# Side-chain changes in a minibinder against a Streptomyces DUF4352 protein

Target, a DUF4352 domain-containing protein from Streptomyces: MPVLAEGESTTVRIPGDDTLGEPATEAEVTLTGLKQADRLPQGEYLDPETAEPGTTFVCLEFKVENTGGAEFDTAPLTRARWTGEDGETTTADQHIGGDCEGVGLEKEFLLNEAEPRPGEFVRGTTLLVVPDGRPGTLEFADDAERPLFRVETNPAP

Starting minibinder: MTNEERRALIIKLSRFLQDTKDYLEAGNLKKARKSAIKAIKALAVLEADEEYRKMMGINGEDDER

Modelled complex:
Amino acid sequence: MPVLAEGESTTVRIPGDDTLGEPATEAEVTLTGLKQADRLPQGEYLDPETAEPGTTFVCLEFKVENTGGAEFDTAPLTRARWTGEDGETTTADQHIGGDCEGVGLEKEFLLNEAEPRPGEFVRGTTLLVVPDGRPGTLEFADDAERPLFRVETNPAP
Amino acid sequence: MTNEERRALIIKLSRFLQDTKDYLEAGNLKKARKSAIKAIKALAVLEADEEYRKMMGINGEDDER
């Protein structure tokens, strides 16, 4: 299972589901931005969005290029399972509040972008909250919890 | 369906419902609707399987004989 660093790509293949009438889909996913911050500036006139004590924000920007034959559902890229070095795990779903613009990732949230049709691409951000103070790994998985790829957080110097 | 297949579908249902909630909180009604429809389909399949098991005398353990 790939570990993506900023600028790296992987092919994400989601199997079809005949029971639910869902076709197989495929996209090339590129991690085009990765920022971490305790506070997300919101311009001069708004207070920053501040992470709860003991947590920090992770902003990921993805480019999702549909290389398959049907619309690609980007929902799996808006949530992850975080695991720290000590084995502690937590679920990270898209955080509502603030955005990633203040840390230099100006794209809209991926969950607000239209799903790309075959041959199209979309760029968007995912904002997650993870435990602070130690390295960990975000694992992105499909709707059946099959792992797709990982992204490291708070890497050790 | 088998117990394993049924469990896997329950996992998918749970994700579809969570995605629906996330899309609603973000104000994306179109995507919320799509996820909700998937959840309804998954639930309908589970309900049909429950009726099948009831008619066939299956109790949810591996009791298919």

All structures were computed, and every statement about binding is a prediction drawn from a modeled interface, not a measurement.

## Variant 1

Ala26→Asn/Asn28→Met ranked far below the parent sequence, the best design so far and here the starting one. Binder Ala26, in helix 1, had rested against target Leu111, while Asn28, in the following loop, hydrogen-bonded to that leucine's backbone. Methionine cannot donate such a bond, but the variant had no reliable pose and neither change was tested alone.

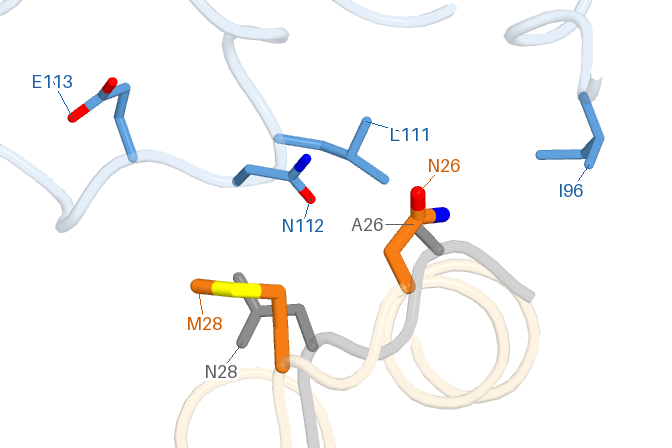
Ala26→Asn/Asn28→Met near target Ile96, Leu111, Asn112 and Glu113, with old side chains gray, new ones orange and target residues blue. The close-ups each come from a single predicted structure, whose polar contacts are dashed; only those that persist from model to model count as bonds in the text.

## Variant 2

Glu25→Arg/Lys34→Ile ranked level with the parent sequence. Arg25 in helix 1 packed against target Ile96, which glutamate had only grazed. In helix 2, Ile34 gave up salt bridges to target Glu71 and Glu115, while binder Lys31 gained one to Glu115, perhaps compensating.

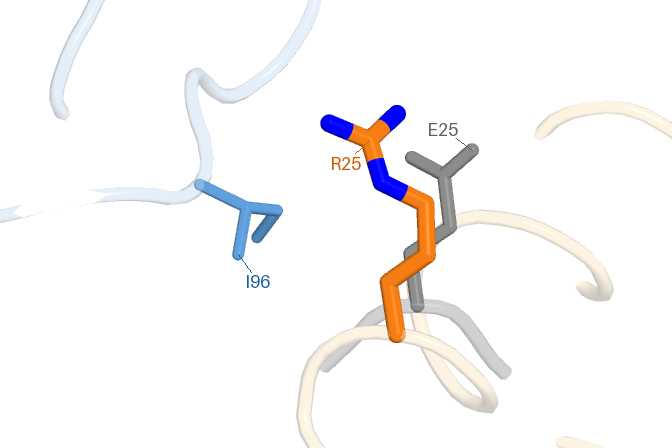
Glu25→Arg beside target Ile96.

## Variant 3

Ala42→Ile underperformed in silico. The alanine, in helix 2, had just brushed target Leu20. A branched side chain may have been too bulky there, although no dependable pose emerged to show it.

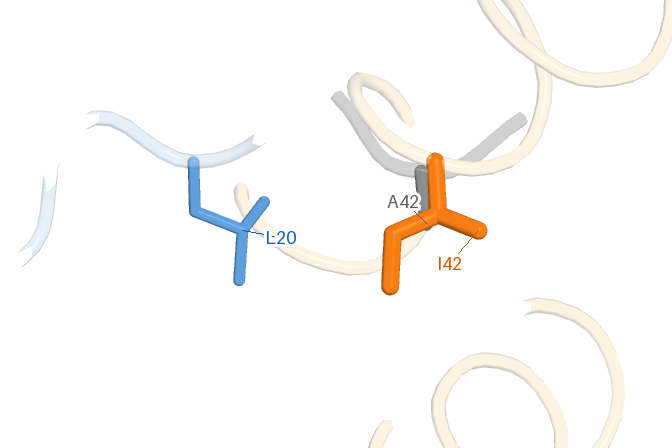
Ala42→Ile beside target Leu20.

## Variant 4

Ala26→Met/Lys38→Gln was predicted to bind more weakly, and its placement was uncertain. Besides altering the contact with target Leu111, it removed the helix 2 charge that had paired with target Glu22 and Asp73. Losing those salt bridges was a plausible, unproven cause.

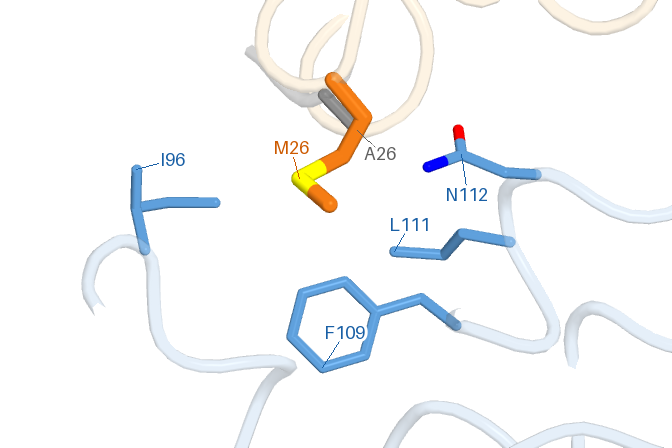
Ala26→Met near target Ile96, Phe109, Leu111 and Asn112.

## Variant 5

Leu9→Phe/Asn28→Phe ranked much lower and gave no convincing complex. Leu9 in helix 1 had packed against target Leu20. As in variant 1, the Asn28 amide that bonded to the backbone of target Leu111 was gone, suggesting that it mattered, though crowding at position 9 could also have contributed.

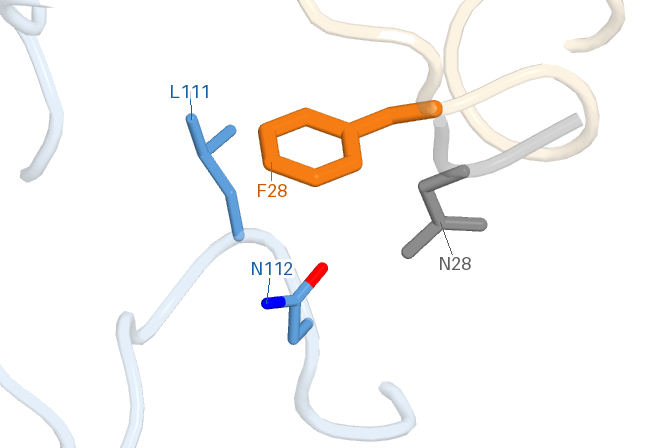
Asn28→Phe beside target Leu111 and Asn112.

## Variant 6

Phe16→Tyr left predicted binding essentially unchanged. This helix 1 ring stayed against target Asp143 and gained a hydrogen bond to target Glu22, but no longer packed on target Leu20. Binder Lys38 also lost its packing against Glu22, so gains and losses may have canceled.

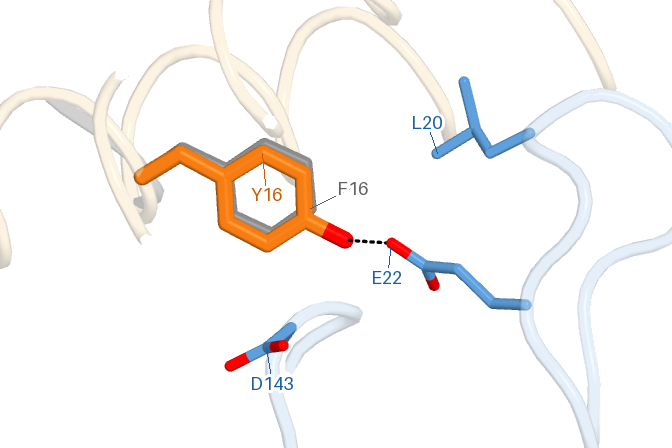
Phe16→Tyr among target Leu20, Glu22 and Asp143.

## Variant 7

Phe16→Tyr/Asn59→Thr also performed on a par with the parent sequence in silico. Tyr16 now hydrogen-bonded to both target Glu22 and Asp143, and binder Lys12 formed a salt bridge to Glu22, without evident benefit. Loop position 59 made no lasting target contact with either side chain.

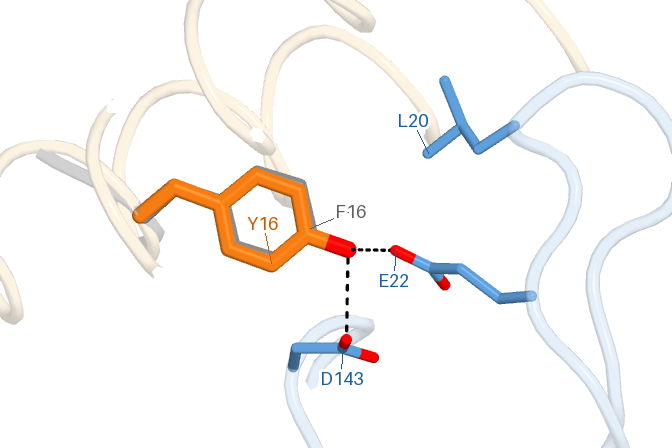
Phe16→Tyr with target Leu20, Glu22 and Asp143.

## Variant 8

Val45→Ile made no appreciable difference to the ranking. Both side chains packed from helix 2 against target Thr19, so the extra carbon found no new partner. Target Glu115 exchanged its salt bridge with binder Lys34 for one with Lys31.

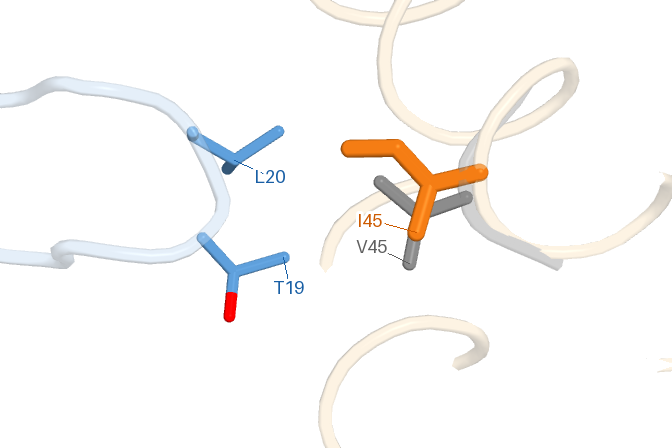
Val45→Ile near target Thr19 and Leu20.

## Variant 9

Arg15→Leu/Lys38→Gln was predicted to bind far more weakly, with no trustworthy pose. Arg15 in helix 1 had packed against target Asp143 and Arg79, despite sharing the latter's charge. Any relief of that repulsion was apparently outweighed by removing two positive charges from a largely acidic site.

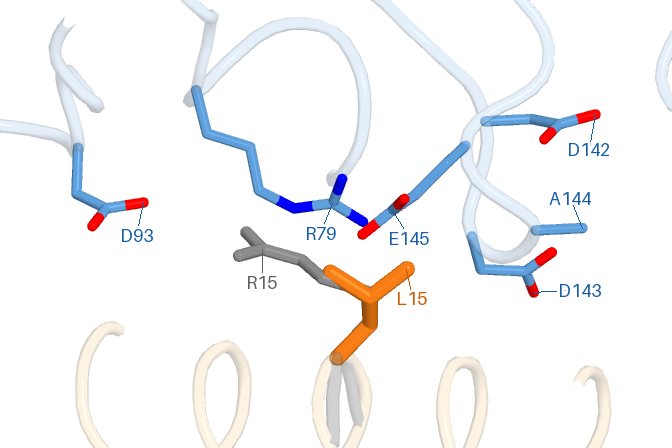
Arg15→Leu, laid onto the earlier design's pose, near target Arg79, Asp143 and Glu145.

## Variant 10

Asp19→Asn outperformed the parent sequence in silico. The aspartate, in helix 1, had formed a salt bridge with Arg79 on a target strand. Asparagine hydrogen-bonded to both Arg79 and target Asp143, probably because a neutral amide can accept from one and donate to the other, whereas a carboxylate would repel Asp143. Binder Lys12 gained a salt bridge to target Glu22 while losing its packing on Asp143. This variant became the parent sequence.

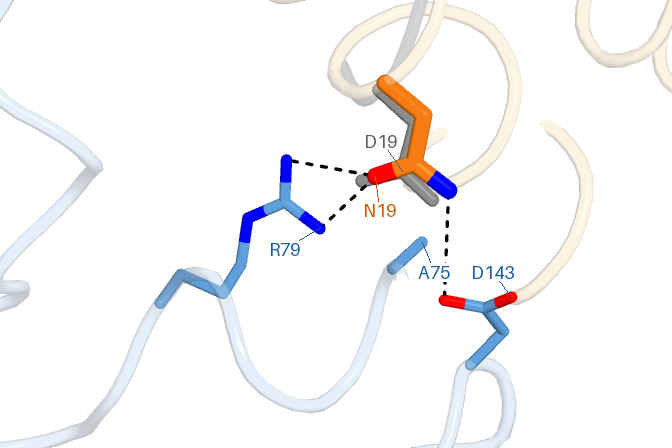
Asp19→Asn near target Ala75, Arg79 and Asp143.

## Variant 11

Ile11→Phe/Lys41→Arg ranked lower than the new parent sequence. Ile11 in helix 1 had packed against target Ala144 and Glu145, whereas phenylalanine kept only Glu145. Position 41 in helix 2 scarcely reached target Leu20 either way. A poorer fit of the ring was therefore the likelier explanation, though it was not isolated.

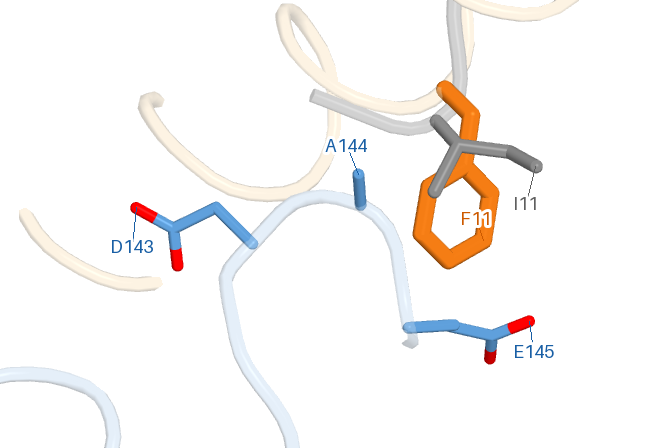
Ile11→Phe beside target Asp143, Ala144 and Glu145.

## Variant 12

With Glu25→Ile, predicted binding stayed about the same. Isoleucine packed against target Ile96 where glutamate had made glancing contact, but as with arginine in variant 2, no advantage followed. Elsewhere, binder Lys31 hydrogen-bonded to target Thr74, and binder Lys12 approached the like charge of target Arg146.

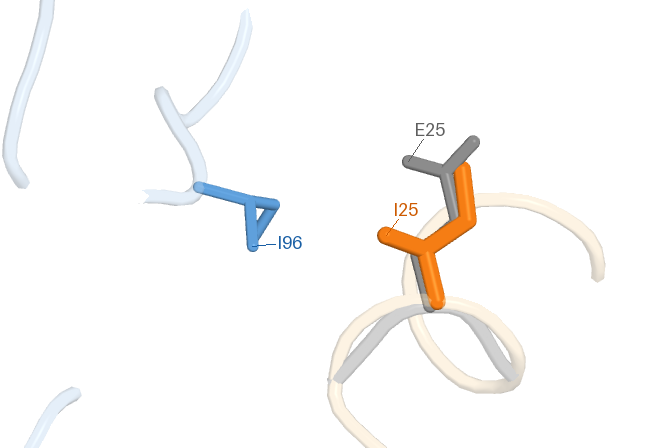
Glu25→Ile beside target Ile96.

## Variant 13

Ala8→Thr/Phe16→Tyr was predicted to bind more tightly. Thr8 in helix 1 lightly touched target Ala144, where alanine had had no steady partner. Tyr16 again traded packing on target Leu20 for a hydrogen bond to target Glu22. Because tyrosine had twice been neutral, the gain may have depended on Thr8 or on the Asn19 now present; the contacts did not settle this. Both changes were carried forward.

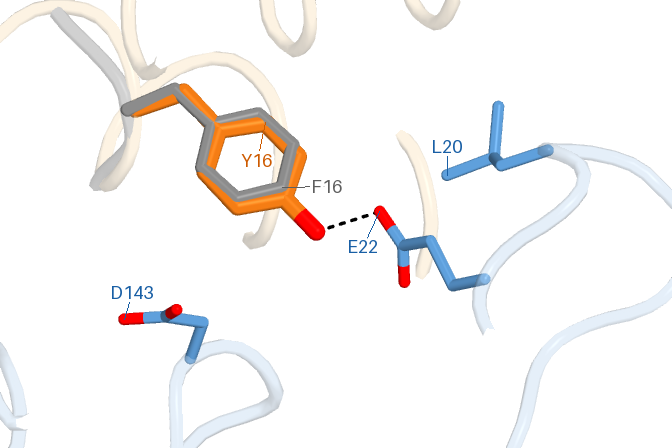
Phe16→Tyr near target Leu20, Glu22 and Asp143.

## Variant 14

Lys12→Met/Ala42→Met underperformed badly in silico and could not be placed with confidence. Lys12 in helix 1 had formed salt bridges with target Asp17 and Glu22, which methionine cannot make. Position 42, near target Leu20, was also enlarged, as in variant 3. Either change could have been responsible.

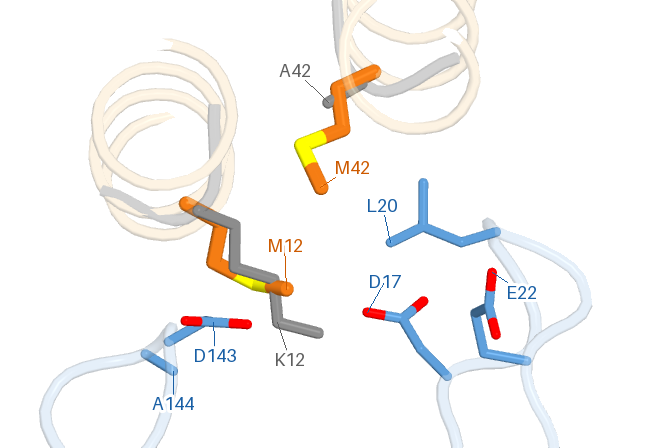
Lys12→Met/Ala42→Met near target Asp17, Leu20, Glu22, Asp143 and Ala144.

## Variant 15

Asn3→Ala ranked alongside the parent sequence. Neither side chain, at the beginning of helix 1, made persistent contact with the target, consistent with the lack of effect.

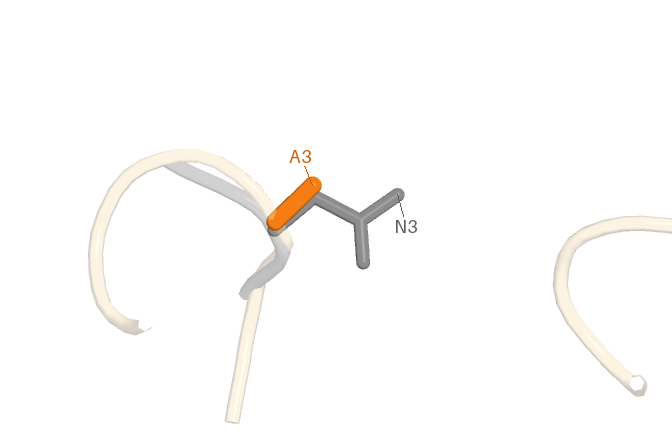
Asn3→Ala, with no target residue close enough to draw.

## Variant 16

Glu5→Gln/Ala26→Phe ranked higher, and both changes were kept. In the parent sequence, Ala26 had only skimmed target Ile96, Leu111 and Asn112. Phenylalanine packed against target Gln94, Ile96, Phe109 and Leu111, covering a mostly hydrophobic patch. Binder Glu25 also settled against Ile96, and Lys31 hydrogen-bonded to target Thr74.

Position 5 in helix 1 had no steady contact before or after, so the ring probably supplied the gain, although removing a negative charge may have helped. Asparagine and methionine at position 26 had lacked the ring's broad surface, but each had also been paired with another potentially costly change.

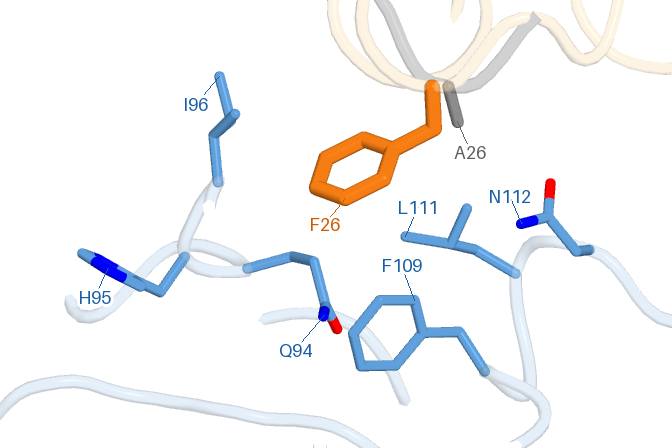
Ala26→Phe among target Gln94, His95, Ile96, Phe109, Leu111 and Asn112.

## The final design and what the target favors

Variant 16 was the best overall. Carrying Glu5→Gln/Ala8→Thr/Phe16→Tyr/Asp19→Asn/Ala26→Phe, it had a confidently modeled interface and was predicted to bind far more tightly than the starting design.

Final sequence: MTNEQRRTLIIKLSRYLQNTKDYLEFGNLKKARKSAIKAIKALAVLEADEEYRKMMGINGEDDER

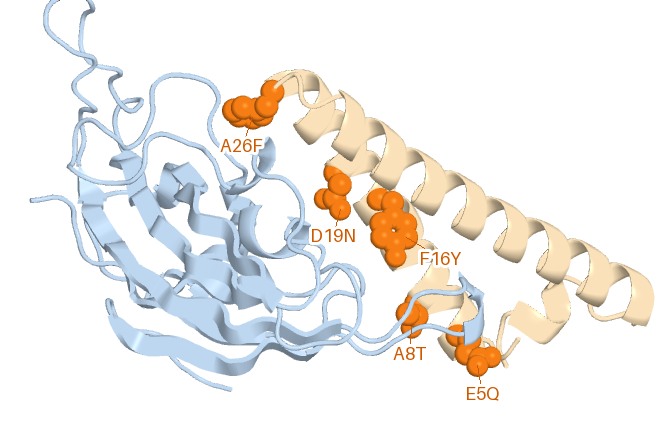
The final complex, with the target pale blue, the binder pale orange and side chains that differ from the start as orange spheres.

The predictions favored a neutral amide at binder position 19, bridging target Arg79 and Asp143; this was the only gain traced to a single change. They also favored an aromatic ring at 26 against the target's Ile96, Phe109 and Leu111, with Asn28 bonding to the Leu111 backbone. Position 16 accepted either phenylalanine or tyrosine.

Positive binder side chains suited the target's acidic loops: Lys12 met Asp17 and Glu22, Arg15 met Glu145, Lys31 met Glu115, and Lys38 met Asp73. Binder Leu9 and Val45 covered target Leu20, and Ile11 lay against target Ala144 and Glu145. Binder positions 3, 25, 34, 45 and 59 tolerated the changes tried.

The predictions argued against enlarging binder Ala42 and, less firmly because the changes came in pairs, against phenylalanine at 9 or 11, hydrophobic replacements for Asn28, and removing the charge at 12, 15 or 38.